# Mutations in a nanobody directed at Methylocystis TonB

An arginine closes the target chain, just beyond a short strand that lies beside a helix. Together they formed the site for a nanobody (VHH) designed against the energy transducer TonB of an unclassified Methylocystis, possibly represented here by a single domain.

Target sequence: MSESKYLSLLYAEIAKHTPEENAAGPGEVTASFIVGASGKIEKVTIDKTTSPAHAEVVKKILATVVAPPPPGGAMDVGQTFKFR

Starting nanobody: QVQLQESGGGLEQPGGSLRLSCATSGVSFIILKIGWYRQAPGKQRELVATFPIDGTPKYADFVEGRFTISRDNAKNTVYLQMNGLRPEDTAVYYCHAVAVDPSTGDIEYYWGQGTQVTVSS

Backbone model:
């Protein structure tokens, strides 16, 4: 499958893991991570965050995600999360 | 950006019914998931029902088959049919969406303003 098709599946999987807790309000987080060959999220780095609370929400989301195996093995992903 | 507008809340008696609506508007964004959360006074916001765009609706255990989430794609609206209402269902009900901005790839999280549901004891 193409990388763009895979990212669509990854986005859908991330969307399923919305935390039940209220977020820390409006904000933004940019994270870098590796989707391992198994589909598990690894090596999460917070590159930018409005607050530690926003960063913790994103970390919780990514810790629970298991996606389909990425094409070509492990994949580096940079992702911005915006809380409106 | 996505805008969410809830409606349909109100006062009901135990055993009664309400239908909540959440209209989405103003966007070329891709909605990945939309659903309902609720928050009673003094409690944390909790999941009621979610509808992933390409999946099957999911419900919290406390729903016990009383609520049904549905969507009308032509109207960009999601509904929560609430039957068998109980006093413990009293809460503000919030529409929640997860969307992707197709121009940037950003994932965005949205909350509505909420609609009050009150079930008399």
């Amino acid at each position: 499958m193409s990388e763009s098709k895979y990212l669509s599946l990854l986005y859908a999987e991330i969307a399923k893991h919305t935390p039940e807790e209220n977020a820390a309000g409006p904000g933004e987080v940019t994270a870098s991570f590796i989707v391992g060959a198994s589909g598990k999220i690894e090596k999460v780095t917070i590159d930018k965050t409005t607050s530690p609370a926003h960063a913790e929400v994103v970390k919780k989301i990514l810790a629970t995600v298991v996606a389909p195996p990425p094409p070509g093995g492990a994949m580096d992903v940079g992702q911005t999360f915006k809380f409106r | 950006q996505v805008q969410l507008q809830e409606s349909g809340g109100g006062l009901e008696q135990p055993g009664g019914s309400l239908r909540l609506s959440c209209a989405t508007s103003g966007v070329s964004f891709i909605i990945l998931k939309i659903g309902w959360y609720r928050q009673a006074p003094g409690k944390q916001r909790e999941l009621v029902a979610t509808f992933p765009i390409d999946g099957t609706p999911k419900y919290a255990d406390f729903v016990e088959g009383r609520f049904t989430i549905s969507r009308d794609n032509a109207k960009n609206t999601v509904y929560l049919q609430m039957n068998g209402l109980r006093p413990e269902d009293t809460a503000v009900y919030y529409c929640h969406a997860v969307a992707v901005d197709p121009s940037t790839g950003d994932i965005e999280y949205y909350w509505g303003q909420g609609t009050q549901v009150t079930v008399s004891s």

All structures were predicted and all effects came from comparing modelled interfaces, so nothing was measured. Numbering runs sequentially along each chain and follows no antibody scheme.

The nanobody's CDR3 loop paired with the target strand through backbone hydrogen bonds, while CDR1 met the helix. Each step mutated the baseline, the best design up to that point.

## G105F and Y110R

The backbone of binder Gly105 hydrogen-bonded to target Gln79, and binder Tyr110 rested against target Arg84. With both mutated, predicted affinity fell steeply. The model could not place this variant reliably. A new arginine might repel Arg84, but neither mutation was tested alone.

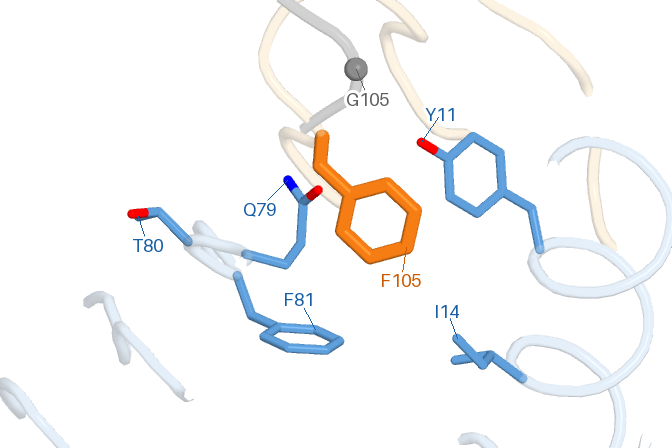
G105F near target Tyr11 and Gln79, with the old residue gray, the new one orange and target residues blue. Only one of the repeated predictions is pictured each time, with dashes for its possible hydrogen bonds; the text follows the consensus of the predictions, so the two can differ.

## I107D

Binder Ile107 sat among target Tyr11, Ile14, Gln79 and Phe81, its backbone paired with target Thr80 and Lys82. Aspartate made the design far less likely to bind, by the model. No dependable pose emerged, probably because burying a charge in this largely nonpolar pocket is costly.

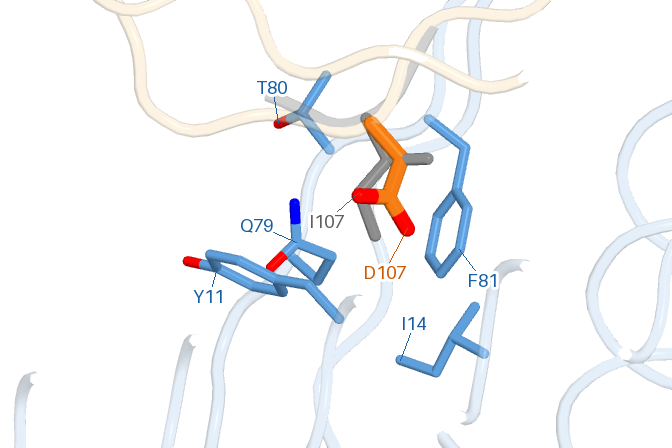
I107D laid onto the earlier design's pose, with target Tyr11, Ile14 and Phe81.

## I107H

Histidine next replaced the same isoleucine between the target's helix and strand. The modelled interface deteriorated severely, leaving the binder's position uncertain. A flat, polar ring apparently could not substitute for a branched hydrocarbon.

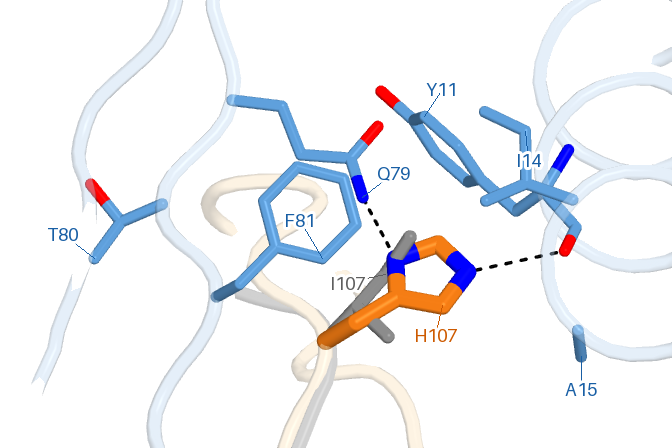
I107H among target Tyr11, Ile14, Ala15 and Phe81.

## V98I and G105L

This step enlarged binder Val98, which touched target Ala15, and binder Gly105, the partner of target Gln79. The pair was predicted to be very harmful. Leu105 kept the backbone bond, while binder Ile98 and Tyr109 both reached target Thr18. Binder Lys33 lost its hydrogen bonds to target Lys16 and Thr18, suggesting crowding along the helix.

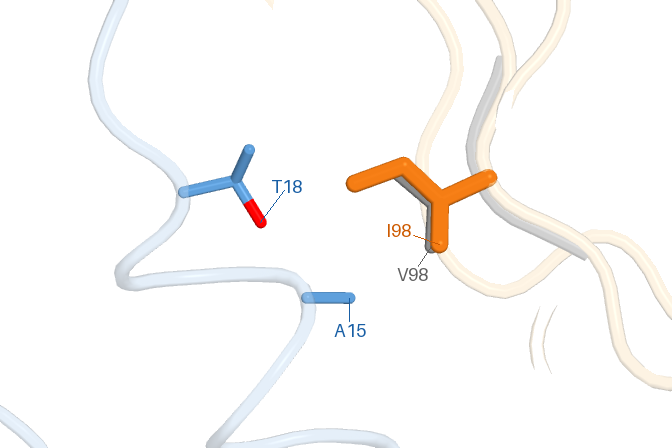
V98I beside target Ala15 and Thr18.

## G105L

Leucine alone replaced binder Gly105, whose only contact was its backbone bond to target Gln79. Predicted affinity rose, and this variant became the baseline. The residue's contacts were unchanged and did not explain the gain. The result did implicate V98I in the preceding loss, at least alongside Leu105.

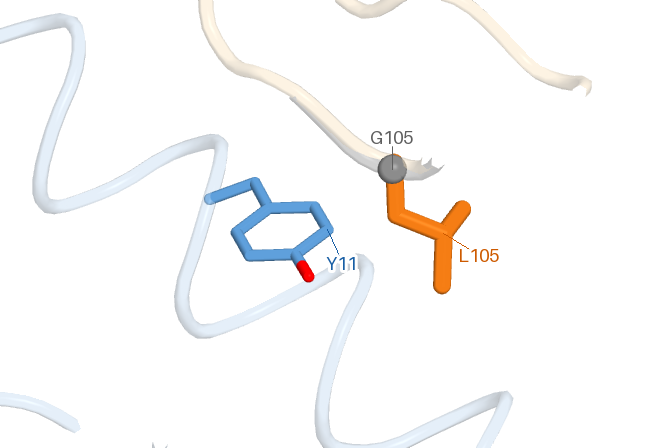
G105L beside target Tyr11.

## Y109G and Y110H

Binder Tyr109 lay against target Phe81 and Phe83 and paired its backbone with target Lys82 and Arg84, while its neighbour Tyr110 touched Arg84. Replacing both made the modelled interaction much weaker, and no trustworthy arrangement was found. Glycine may have removed aromatic packing and loosened the strand, although its share of the loss was not isolated.

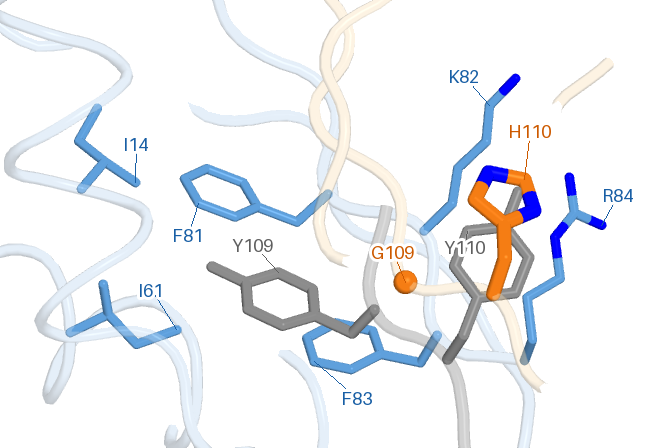
Y109G and Y110H near target Phe81, Lys82, Phe83 and Arg84.

## E108A

Binder Glu108 leaned on target Lys82 and formed a salt bridge with target Arg84. Trimming it to alanine caused a large fall in predicted affinity. The complex could not be modelled with confidence, plausibly because an acidic partner for these basic residues was gone.

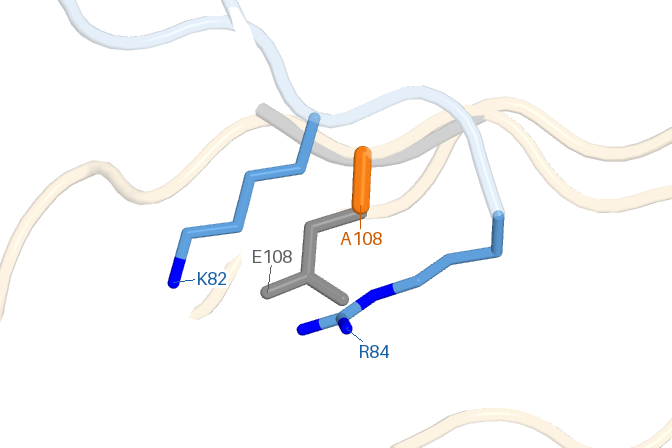
E108A superimposed on the earlier design's pose, with target Lys82 and Arg84.

## Y109T

Threonine replaced binder Tyr109, the ring against target Phe81 and Phe83. The modelled interface deteriorated. Thr109 preserved the backbone pairing and the Phe83 contact but no longer reached Phe81, and binder Lys33 lost its hydrogen bond to target Thr18. A larger side chain seemed necessary to span both phenylalanines.

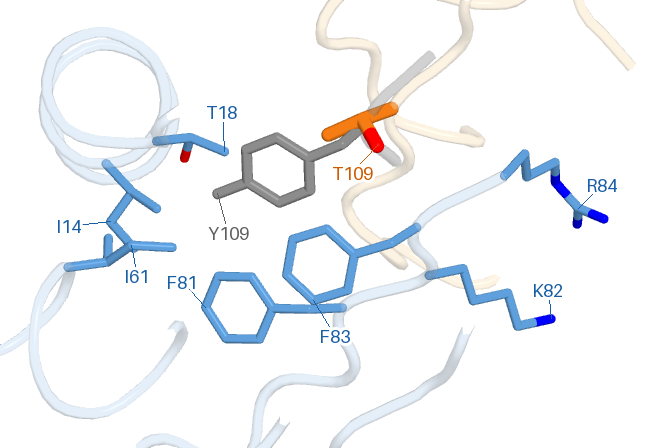
Y109T with target Thr18, Phe81 and Phe83.

## Y110E

Binder Tyr110, alongside target Arg84, became glutamate. The mutation was predicted to be harmless but brought no clear benefit, so the baseline kept tyrosine. Glu110 still touched Arg84 without forming a salt bridge, suggesting that this contact did not require a ring.

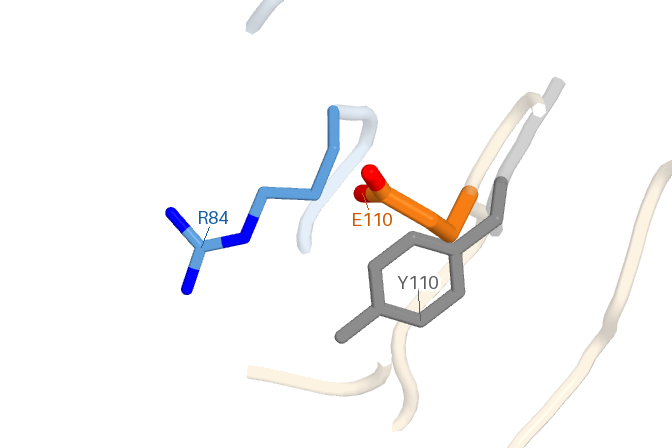
Y110E beside target Arg84.

## K33E

In the baseline, binder Lys33 of CDR1 touched target Ala15 and hydrogen-bonded to its backbone and to target Thr18. Reversing the charge strengthened the modelled interaction, and K33E was carried forward with G105L. Glu33 gave up those hydrogen bonds and lay against target Ala15 and Lys16. An acid may suit the surroundings of Lys16 better than a second positive charge, though no salt bridge appeared between them.

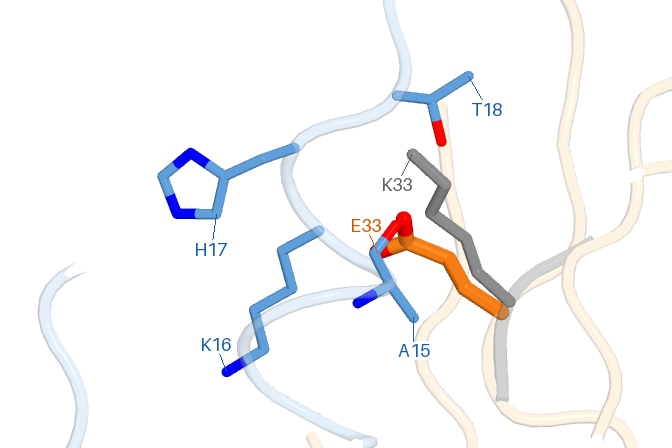
K33E near target Ala15, Lys16, His17 and Thr18.

## L105R

Arginine replaced binder Leu105, which held target Gln79 through its backbone. Predicted affinity stayed about level, and leucine remained. Arg105 retained that bond, touched target Tyr11 and hydrogen-bonded to target Ser4. The cost of ordering a long, flexible side chain may have offset these additions.

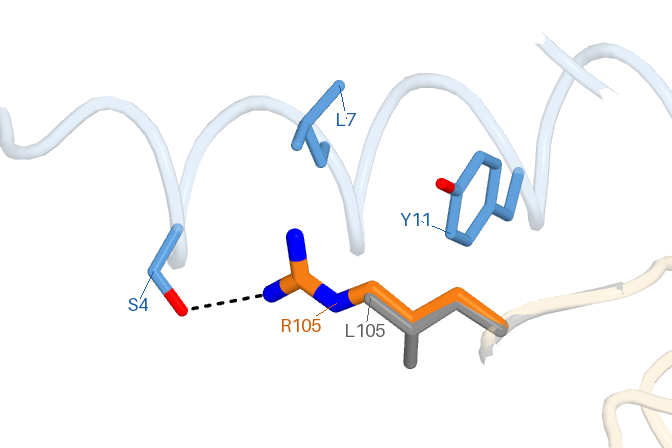
L105R with target Ser4, Leu7 and Tyr11.

## E108D

This mutation shortened binder Glu108, the partner of target Lys82 and Arg84, while preserving its charge. By the model, the variant was less likely to bind. Asp108 maintained the salt bridge to Arg84 but lost contact with Lys82, so length appeared to matter as well as charge.

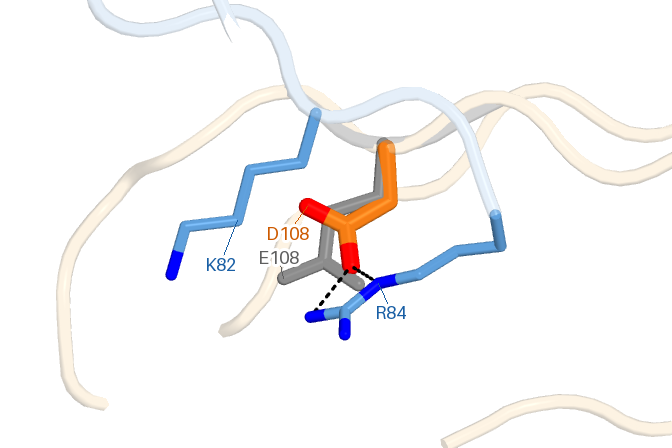
E108D beside target Lys82 and Arg84.

## E108H

Histidine then took the place of binder Glu108 between the same two basic target residues. The modelled interaction became far weaker. His108 touched Lys82 but offered Arg84 only a hydrogen bond, and binder Asp106 lost its packing against Lys82. Together with the alanine and aspartate results, this pointed to the salt bridge as the more important contribution.

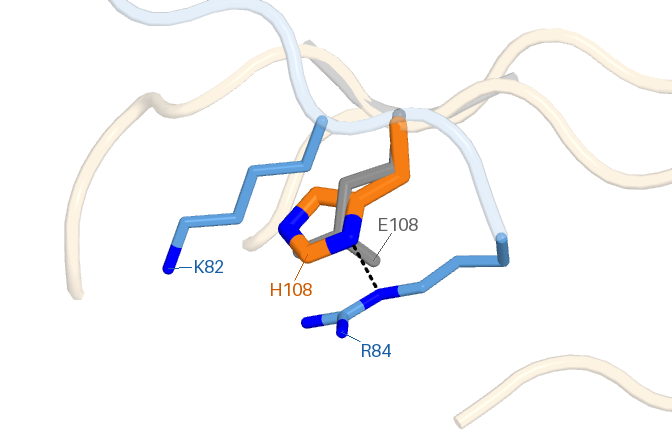
E108H with target Lys82 and Arg84.

## H96Q and I107Y

Binder His96 contacted target Thr18, and binder Ile107 filled the pocket lined by target Tyr11, Ile14 and Phe81. Mutating both was predicted to be highly harmful, and the model settled on no reliable pose. Tyrosine may have been too bulky for the pocket, but H96Q could also have contributed.

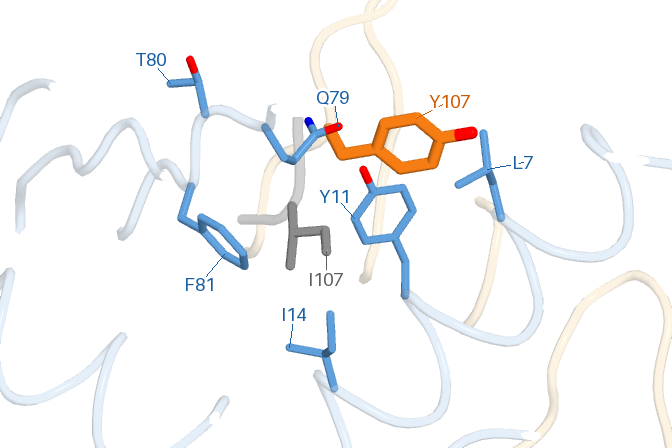
I107Y among target Leu7, Tyr11, Ile14 and Phe81.

## L105G

Binder Leu105, bonded through its backbone to target Gln79, reverted to glycine, now with Glu33 present. The modelled interface was essentially as good as before, and the baseline retained leucine. The backbone bond survived. Leucine's earlier advantage may therefore have depended on the surrounding sequence.

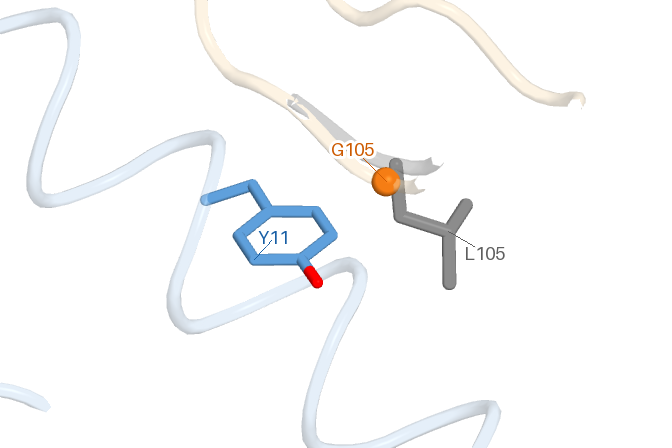
L105G beside target Tyr11.

## S28G and V100L

Binder Ser28 in CDR1 had no persistent target contact, whereas binder Val100 in CDR3 touched target Tyr11. Together the mutations were predicted to be helpful, and both entered the baseline. Gly28 likewise made no lasting contact, and Leu100 stayed on Tyr11. Elsewhere, binder Gln1 regained a contact with target Arg84, and binder Asp106 lost packing against target Lys82. Leucine might cover Tyr11 better, or glycine might relax CDR1, but their effects were not separated.

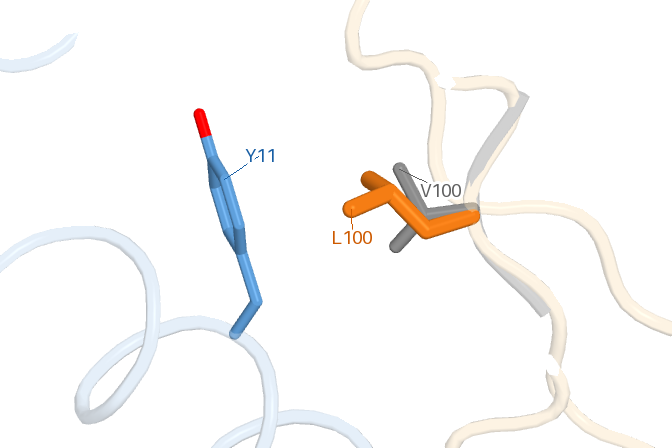
V100L beside target Tyr11.

## S28G, K33E, V100L and G105L combined

The best design overall carried these four mutations: QVQLQESGGGLEQPGGSLRLSCATSGVGFIILEIGWYRQAPGKQRELVATFPIDGTPKYADFVEGRFTISRDNAKNTVYLQMNGLRPEDTAVYYCHAVALDPSTLDIEYYWGQGTQVTVSS

Its predicted affinity was far above that of the starting nanobody, and its interface was modelled with confidence. CDR3 remained paired with the target strand, and binder Leu32, Leu100, Leu105 and Ile107 gathered around target Tyr11. In this model, binder Glu33 touched only target Ala15, while target Lys16 met binder Pro52 and formed a salt bridge with binder Asp54. From the nanobody framework, Tyr37 and Leu47 contacted target Glu20, and Trp111 contacted target Asn22.

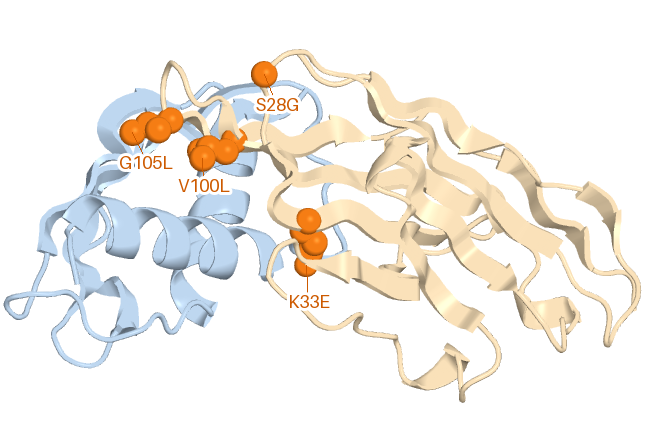
The whole final complex, with the target pale blue, the binder pale orange and side chains that differ from the start as orange spheres.

For this target, the predictions favored a CDR3 backbone paired with target Thr80, Lys82 and Arg84, with binder positions 107 to 109 carrying the interface. They preferred a branched, nonpolar isoleucine at 107, an acid of glutamate's length at 108, and an aromatic ring at 109 spanning target Phe81 and Phe83. Along the target helix, they favored binder glutamate over lysine at 33 and valine over isoleucine at 98, while Leu100 was supported only together with Gly28.

Binder positions 105 and 110 were more tolerant, accepting glycine, leucine or arginine at the former and tyrosine or glutamate at the latter, although G105F with Y110R was strongly disfavored. The predictions argued against charged or polar residues at 107, a shortened or neutral side chain at 108, small residues at 109 and extra bulk at 98.